# Tuning a nanobody against a YgjP-like protein

The target is a YgjP-like metallopeptidase domain-containing protein from *Clostridioides difficile*: MKDILKKWYKSESEKIVIEKLQKLKNKSEIMNSLTPACIKVKEQNKRWGSCTSKGNIYINSKISMTRPKSIEYILVHEFSHLVHMNHSKEFYKFVGRIMPSYKEEEVWLKNNSYKLKL

The starting binder is a 125-residue nanobody: QVQLVESGGGSVQAGGSLRLSCVASGDTSSIYIMGWFRQAPGKEREGVAALSTKLGYTYYADSVKGRFTVSLDNAKNTVYLQMNSLKPEDTALYYCAANNALYVGTIREENFDYWGQGTQVTVSA

In silico complex, binder last:
Amino acid sequence: MKDILKKWYKSESEKIVIEKLQKLKNKSEIMNSLTPACIKVKEQNKRWGSCTSKGNIYINSKISMTRPKSIEYILVHEFSHLVHMNHSKEFYKFVGRIMPSYKEEEVWLKNNSYKLKL
Amino acid sequence: QVQLVESGGGSVQAGGSLRLSCVASGDTSSIYIMGWFRQAPGKEREGVAALSTKLGYTYYADSVKGRFTVSLDNAKNTVYLQMNSLKPEDTALYYCAANNALYVGTIREENFDYWGQGTQVTVSA
Repeated sequence: MKDILKKWYKSESEKIVIEKLQKLKNKSEIMNSLTPACIKVKEQNKRWGSCTSKGNIYINSKISMTRPKSIEYILVHEFSHLVHMNHSKEFYKFVGRIMPSYKEEEVWLKNNSYKLKL
Repeated sequence: QVQLVESGGGSVQAGGSLRLSCVASGDTSSIYIMGWFRQAPGKEREGVAALSTKLGYTYYADSVKGRFTVSLDNAKNTVYLQMNSLKPEDTALYYCAANNALYVGTIREENFDYWGQGTQVTVSA
């Protein structure tokens, strides 16, 4: 049962990530200019996404369980690590250039992520 | 859960052609990238060619561009590597590889989850 549900969530998350990335790249020249080495949806503990120093972006397989604007924020956040690896003022300024409303989603995710345990 | 089986390797004289096949089986529903790597004696395994099973993107290493063509038969879950104008330096063990990544910007071994056992290609001068 859990394995079937996890597979379904992963498949749904893959579809959503592809759709959101296409829309983000169409509406943001900054997003369109960012080229990760790899994007993969996989099971992760205690985080919605990550970006390695080599430019590999990993998105939590449960991301389909959160709201569309939070998904958008998570993608922008991880792509921004291609330019700013640390969570500095420069990093958040860069995020804000792509998604000015990012603070609302950051707060929402902080308050709601604990509800998404599997 | 995903098994990859290569075939079509063999020996050929320089200038010749070979066609490699890789059949994917098992839980292939989340396999978005399939490709080919090769390892020559004494060298590291390197990416040769890959394609996206859903989006139609293809990638080729500079050393094979224009000579090799990767293609997909979705009905048979089979990826092919057509190798033309073969050179002695193409001699290697060729591996089929797959992953569930949505996008790859470069073909790097670390990003592939599933691997075949390899098929030998030998090109004599």

The site of interest spans the target's helical residues between Ser11 and Lys25, the Leu34–Ala37 loop, strand residues Cys38, Ile39 and Val41, and helical Phe79. Numbering is sequential along each chain, not an antibody scheme.

Every structure and outcome here is computed, with nothing measured in a lab. Each step mutates the template, meaning the best design so far.

## Step 1: D27S/S29R/L102D/Y103H

Q: These mutations span the binder's CDR1 and CDR3 loops. The starting design has no reliable pose, so its contacts are unknown. Is predicted binding lower or higher?

A: Lower. The variant cannot be placed confidently either, so contacts offer no explanation.

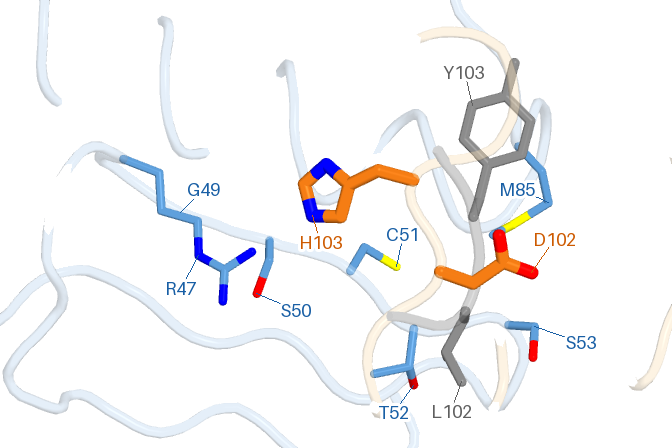
L102D/Y103H near target Arg47, Cys51 and Met85, with the old binder overlaid on the new pose (old side chains gray, new orange, target blue). The close-ups each come from a single predicted structure, whose polar contacts are dashed; the discussion ignores those that don't recur across predictions.

## Step 2: N99Y/L102K/Y103L/N111Q

Q: All four sites are in CDR3, with no known partners. How does the variant rank against the template in predicted binding?

A: Below it. Adding a positive charge and relocating an aromatic ring leaves the pose unresolved.

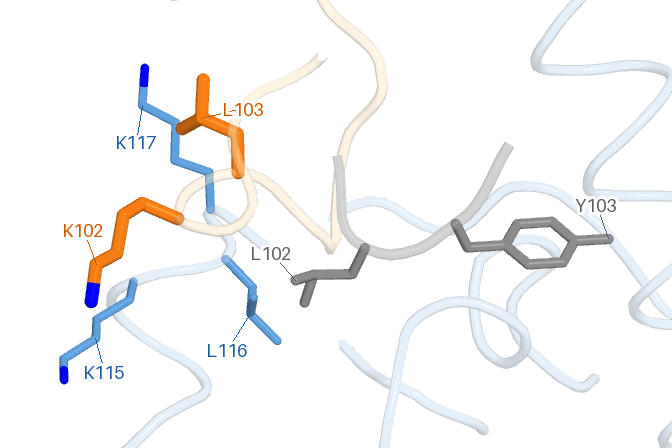
Y103L/L102K near target Lys115, Leu116 and Lys117, with the old binder overlaid on the new pose.

## Step 3: Y32D/L102W/R108G/D113F

Q: One CDR1 and three CDR3 residues change, none with established contacts. Does the variant retain, exceed or fall short of the template's predicted binding?

A: It falls short. Two new aromatics in CDR3 bring no convincing interface.

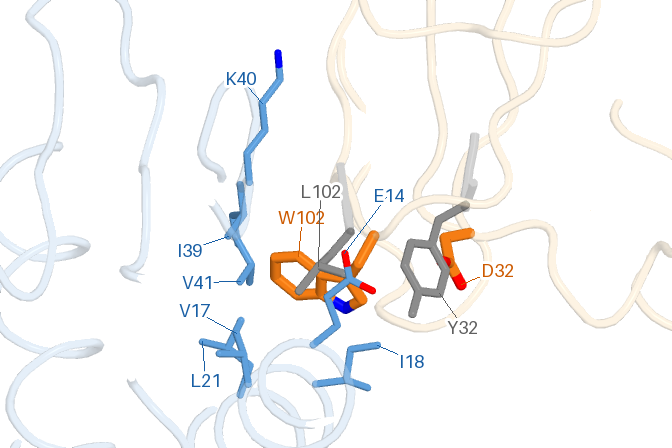
L102W/Y32D near target Glu14, Ile18 and Ile39.

## Step 4: D27Q/Y32W/L102N/D113G

Q: The binder loses two acids, gains a larger ring in CDR1 and turns polar at 102, all without known partners. Is predicted binding lower or higher?

A: Lower. Placement remains uncertain, and so does the cause.

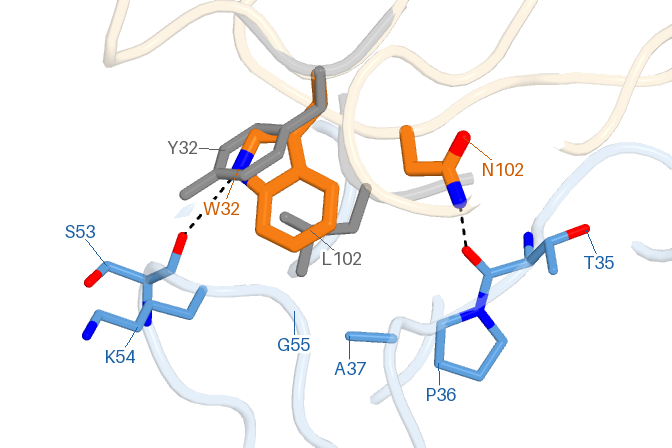
L102N/Y32W near target Thr35, Pro36 and Ala37, with the old binder overlaid on the new pose.

## Step 5: D27Y/R108E

Q: CDR1 gains a ring and a CDR3 charge reverses, at sites with no assigned contacts. Where does predicted binding rank?

A: About level with the template, which stays. There is still no trustworthy pose.

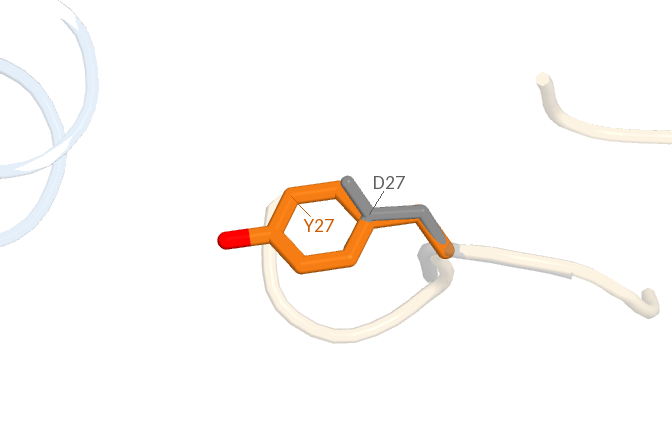
D27Y, with the old binder overlaid on the new pose and no target residue close enough to draw.

## Step 6: L102S/N111S

Q: Two CDR3 residues with unknown partners shrink to serine. Is the template's predicted binding retained, exceeded or not reached?

A: Not reached. Again, no dependable structure shows why.

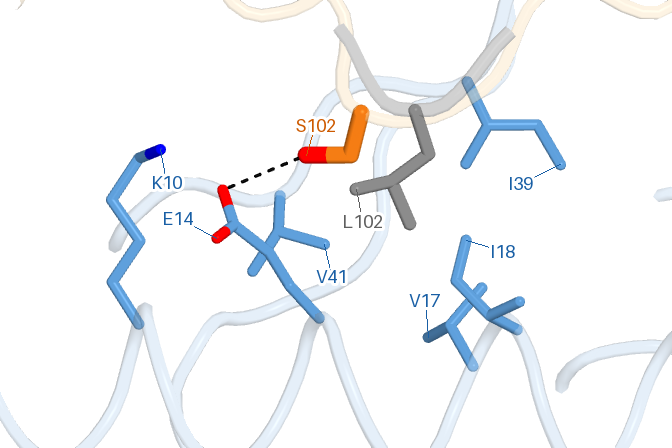
L102S near target Glu14, Val17, Ile18 and Ile39.

## Step 7: L102D/Y103R/V104W/E110G

Q: CDR3, its contacts still undefined, receives an acid, a base, a large ring and a glycine. Is predicted binding lower or higher?

A: Lower, with no settled pose. Every variant that has fallen so far replaces binder Leu102. That hints the leucine matters, though it never changes alone.

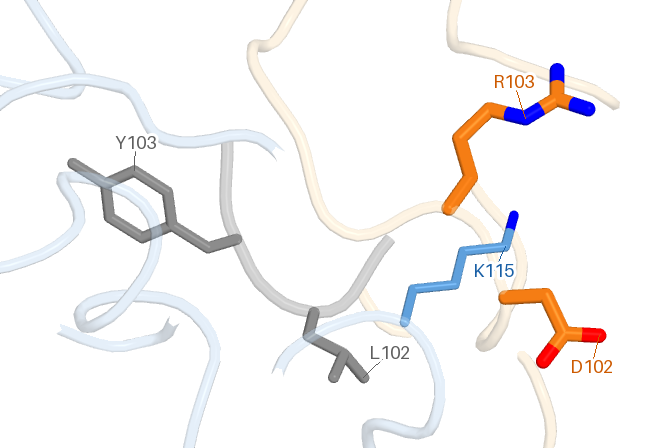
L102D/Y103R near target Lys115, with the old binder overlaid on the new pose.

## Step 8: Y103W/R108S

Q: CDR3 gains a larger aromatic and loses a positive charge, at positions with no known contacts. How does predicted binding rank?

A: Far above the template, and both mutations carry forward. A confident pose appears. Binder Trp103 hydrogen-bonds to the backbone of target Pro36, rests against target Ile39 and pairs with that residue backbone to backbone. Binder Ser108 makes no lasting contact.

Tryptophan offers a broad nonpolar face and a ring NH that can donate to a carbonyl, which plausibly suits this exposed strand edge. It is the likelier contributor, but neither mutation is tested alone.

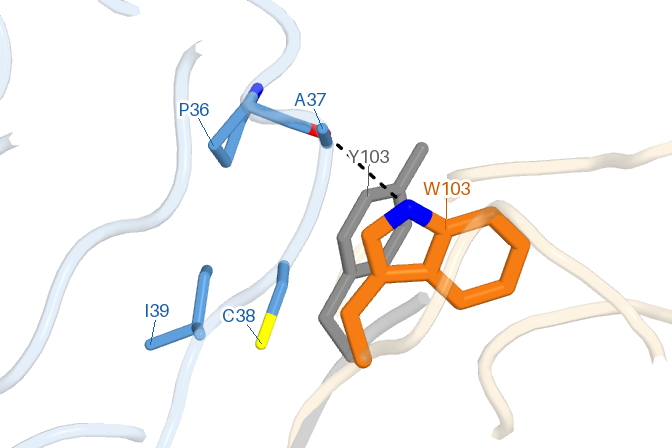
Y103W beside target Pro36, Ala37, Cys38 and Ile39.

## Step 9: L55E

Q: Binder Leu55, in CDR2, leans on target Leu21. With glutamate there, does the variant retain, exceed or fall short of the template's predicted binding?

A: It falls far short, and the pose becomes unreliable. A carboxylate probably pays to shed water beside the target's leucine and gets little back.

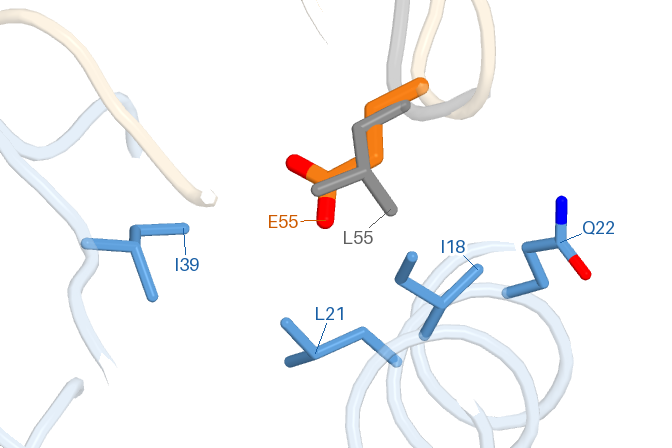
L55E overlaid on the template's pose, near target Ile18, Leu21 and Gln22.

## Step 10: L55F/Y57L

Q: In CDR2, Leu55 touches target Leu21, while Tyr57 covers target Thr35, Pro36 and Ile39. Is predicted binding lower or higher after these swaps?

A: Much lower, with no clear pose. Both replacements are hydrophobic, so shape may matter as well as greasiness. Either mutation could be responsible.

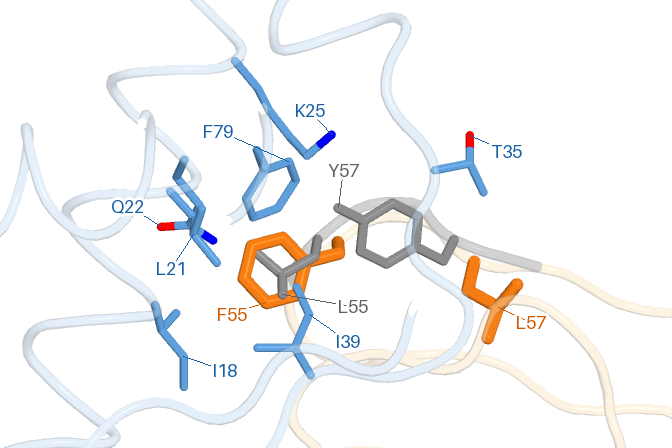
L55F/Y57L near target Leu21, Thr35 and Ile39.

## Step 11: K54R/L55F/L102W/W103I

Q: In CDR2, Lys54 contacts target Ile18 and Gln22, and Leu55 meets target Leu21. In CDR3, Leu102 nestles among target Glu14, Val17, Ile18 and Ile39, while Trp103 holds target Pro36 and Ile39. Where does the variant's predicted binding rank?

A: Far below the template, and confidence in the pose is gone. Three larger side chains may crowd the helix, and isoleucine lacks tryptophan's ring NH. These effects cannot be separated.

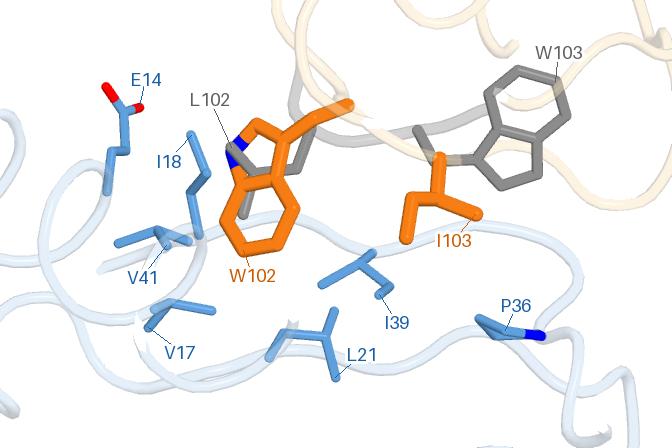
L102W/W103I near target Val17, Ile18, Pro36 and Ile39.

## Step 12: L102P/G105H

Q: Binder Leu102 sits between the target's helix and strand, and binder Gly105 forms a backbone hydrogen bond with target Ala37. Is predicted binding retained, exceeded or not reached?

A: It falls far short, without a credible pose. Proline restricts the backbone and has less reach than leucine, so it may distort CDR3. The histidine could also contribute.

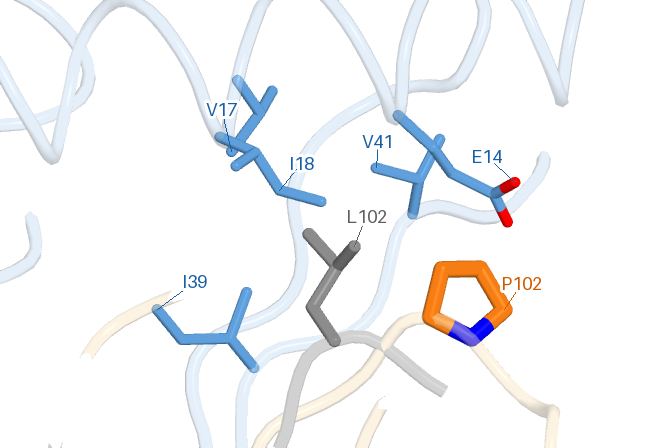
L102P near target Glu14, Val17, Ile18 and Ile39.

## Step 13: N99S

Q: Binder Asn99, in CDR3, has no persistent target contact. Is predicted binding lower or higher with serine?

A: Neither; it is essentially the same, and the template stays. Ser99 makes no steady contact either, but the pose shifts. Binder Tyr32 gains a hydrogen bond to target Glu14, and binder Asp113 a salt bridge with target Lys40. Meanwhile, binder Leu55 leaves target Leu21, and binder Tyr57 leaves target Thr35 and Pro36. The gains and losses may cancel.

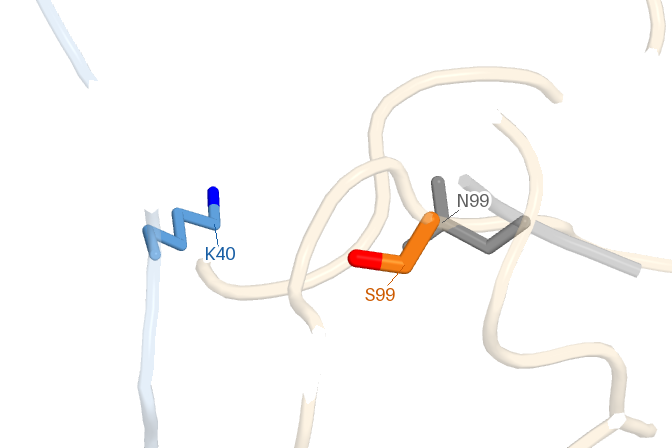
N99S with target Lys40.

## Step 14: N99S/G105D/T106I/S108R

Q: Within CDR3, Gly105 bonds to the backbone of target Ala37, Thr106 grazes that alanine, and Asn99 and Ser108 lack steady contacts. How does predicted binding rank?

A: Above the template, and all four carry forward. Binder Asp105 keeps the backbone bond and adds packing against target Ala37. The other three make no lasting contacts, and binder Leu102 loses touch with target Val17.

The added packing may help, as might a change in loop shape, but no single mutation can claim the gain. Arg108's return suggests that serine there is dispensable.

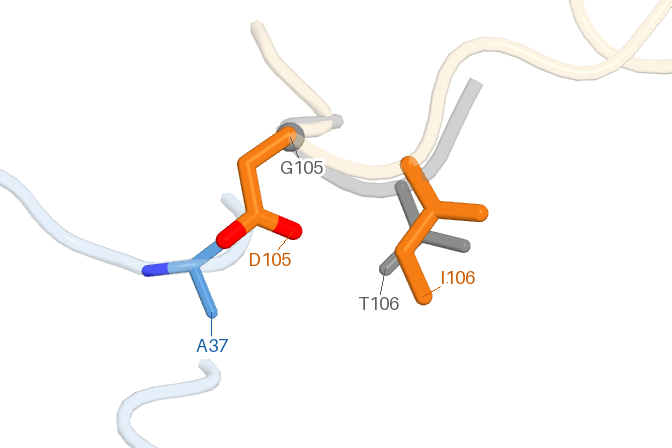
G105D/T106I beside target Ala37.

## Step 15: L102Q/W103I

Q: Binder Leu102 contacts target Glu14, Ile18 and Ile39, while binder Trp103 packs against and hydrogen-bonds with target Pro36 and Ile39. Does the variant retain, exceed or fall short of the template's predicted binding?

A: It falls far short, and no firm pose remains. Glutamine brings a polar amide to a largely nonpolar patch, and isoleucine cannot match the indole's reach. Either could explain the drop.

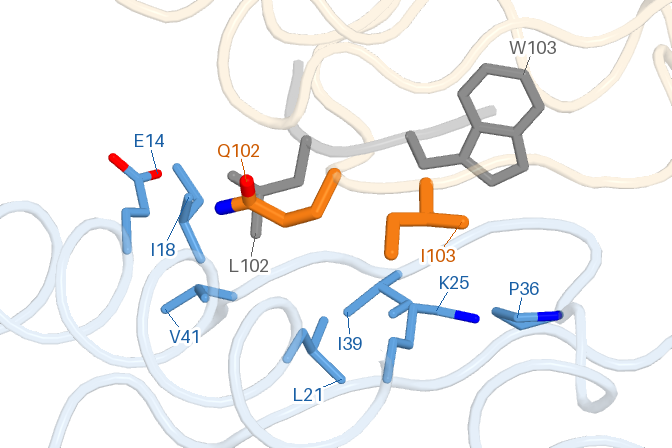
L102Q/W103I near target Ile18, Pro36 and Ile39.

## Step 16: V104T

Q: Binder Val104, in CDR3, only brushes target Ala37, Cys38 and Lys40. Is predicted binding lower or higher with threonine?

A: Higher, and this becomes the template. Thr104 lightly touches target Ala37 and Cys38, so contacts do not explain the gain. Threonine keeps valine's branched shape while adding a hydroxyl, which may suit a partly exposed position.

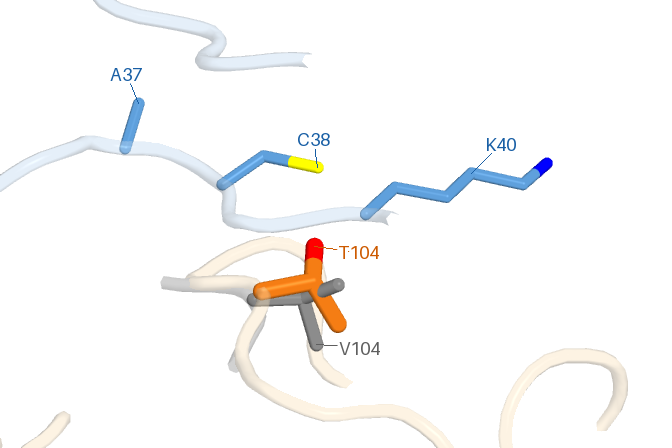
V104T beside target Ala37, Cys38 and Lys40.

## Step 17: Y32Q/K54D/L55I/Y57N

Q: Tyr32 in CDR1 and Lys54 in CDR2 rest on target Ile18, with Lys54 also bonding to target Gln22. Binder Leu55 meets target Ile18, Leu21 and Lys25, and binder Tyr57 covers target Thr35, Pro36 and Ile39. Where does the variant's predicted binding rank?

A: Far below the template, with an uncertain pose. Removing two rings and lysine's long carbon chain probably strips away nonpolar packing, although no individual cause is isolated.

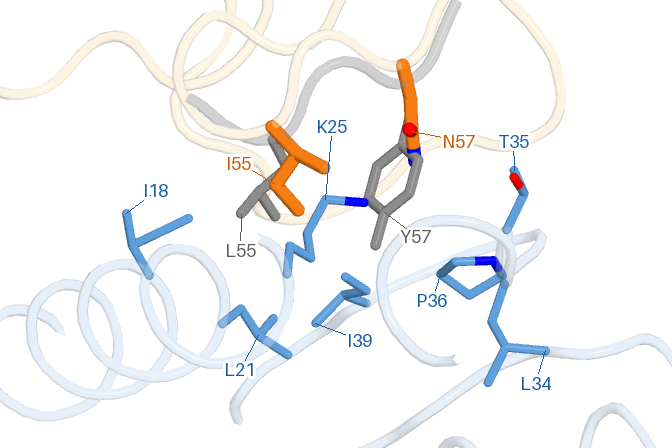
L55I/Y57N overlaid on the template's pose, near target Leu21, Lys25, Pro36 and Ile39.

## What this target wants

The best design comes from step 16 and carries N99S/Y103W/V104T/G105D/T106I. It has a confidently modelled interface and far better predicted binding than the start.

Its sequence is: QVQLVESGGGSVQAGGSLRLSCVASGDTSSIYIMGWFRQAPGKEREGVAALSTKLGYTYYADSVKGRFTVSLDNAKNTVYLQMNSLKPEDTALYYCAASNALWTDIIREENFDYWGQGTQVTVSA

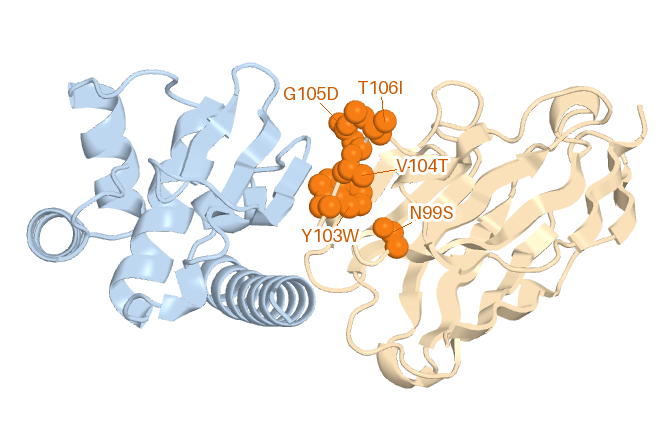
The final complex, with the target pale blue, the binder pale orange and side chains that differ from the start as orange spheres.

The predictions favor a CDR3 that follows the target's Pro36–Ile39 stretch. Binder Trp103 supplies a large ring and hydrogen bonds to the target backbone, while Asp105 pairs with and packs against target Ala37. Between them, small, polar threonine is preferred to valine. Binder Leu102 provides an aliphatic side chain against target Glu14, Val17, Ile18 and Ile39.

Around this core, the models favor keeping the original packing residues: binder Tyr32 and Lys54 on target Ile18, Leu55 on target Ile18, Leu21 and Lys25, and Tyr57 over target Thr35, Pro36 and Ile39. Backbone hydrogen bonds involving binder 54 and 55 reach target Gln22 and Lys25, respectively.

The clearest thing to avoid is glutamate at binder position 55. Replacing Leu102, Trp103 or Tyr57 also accompanies weaker predicted binding every time, even with hydrophobic substitutes, though those changes always come with others.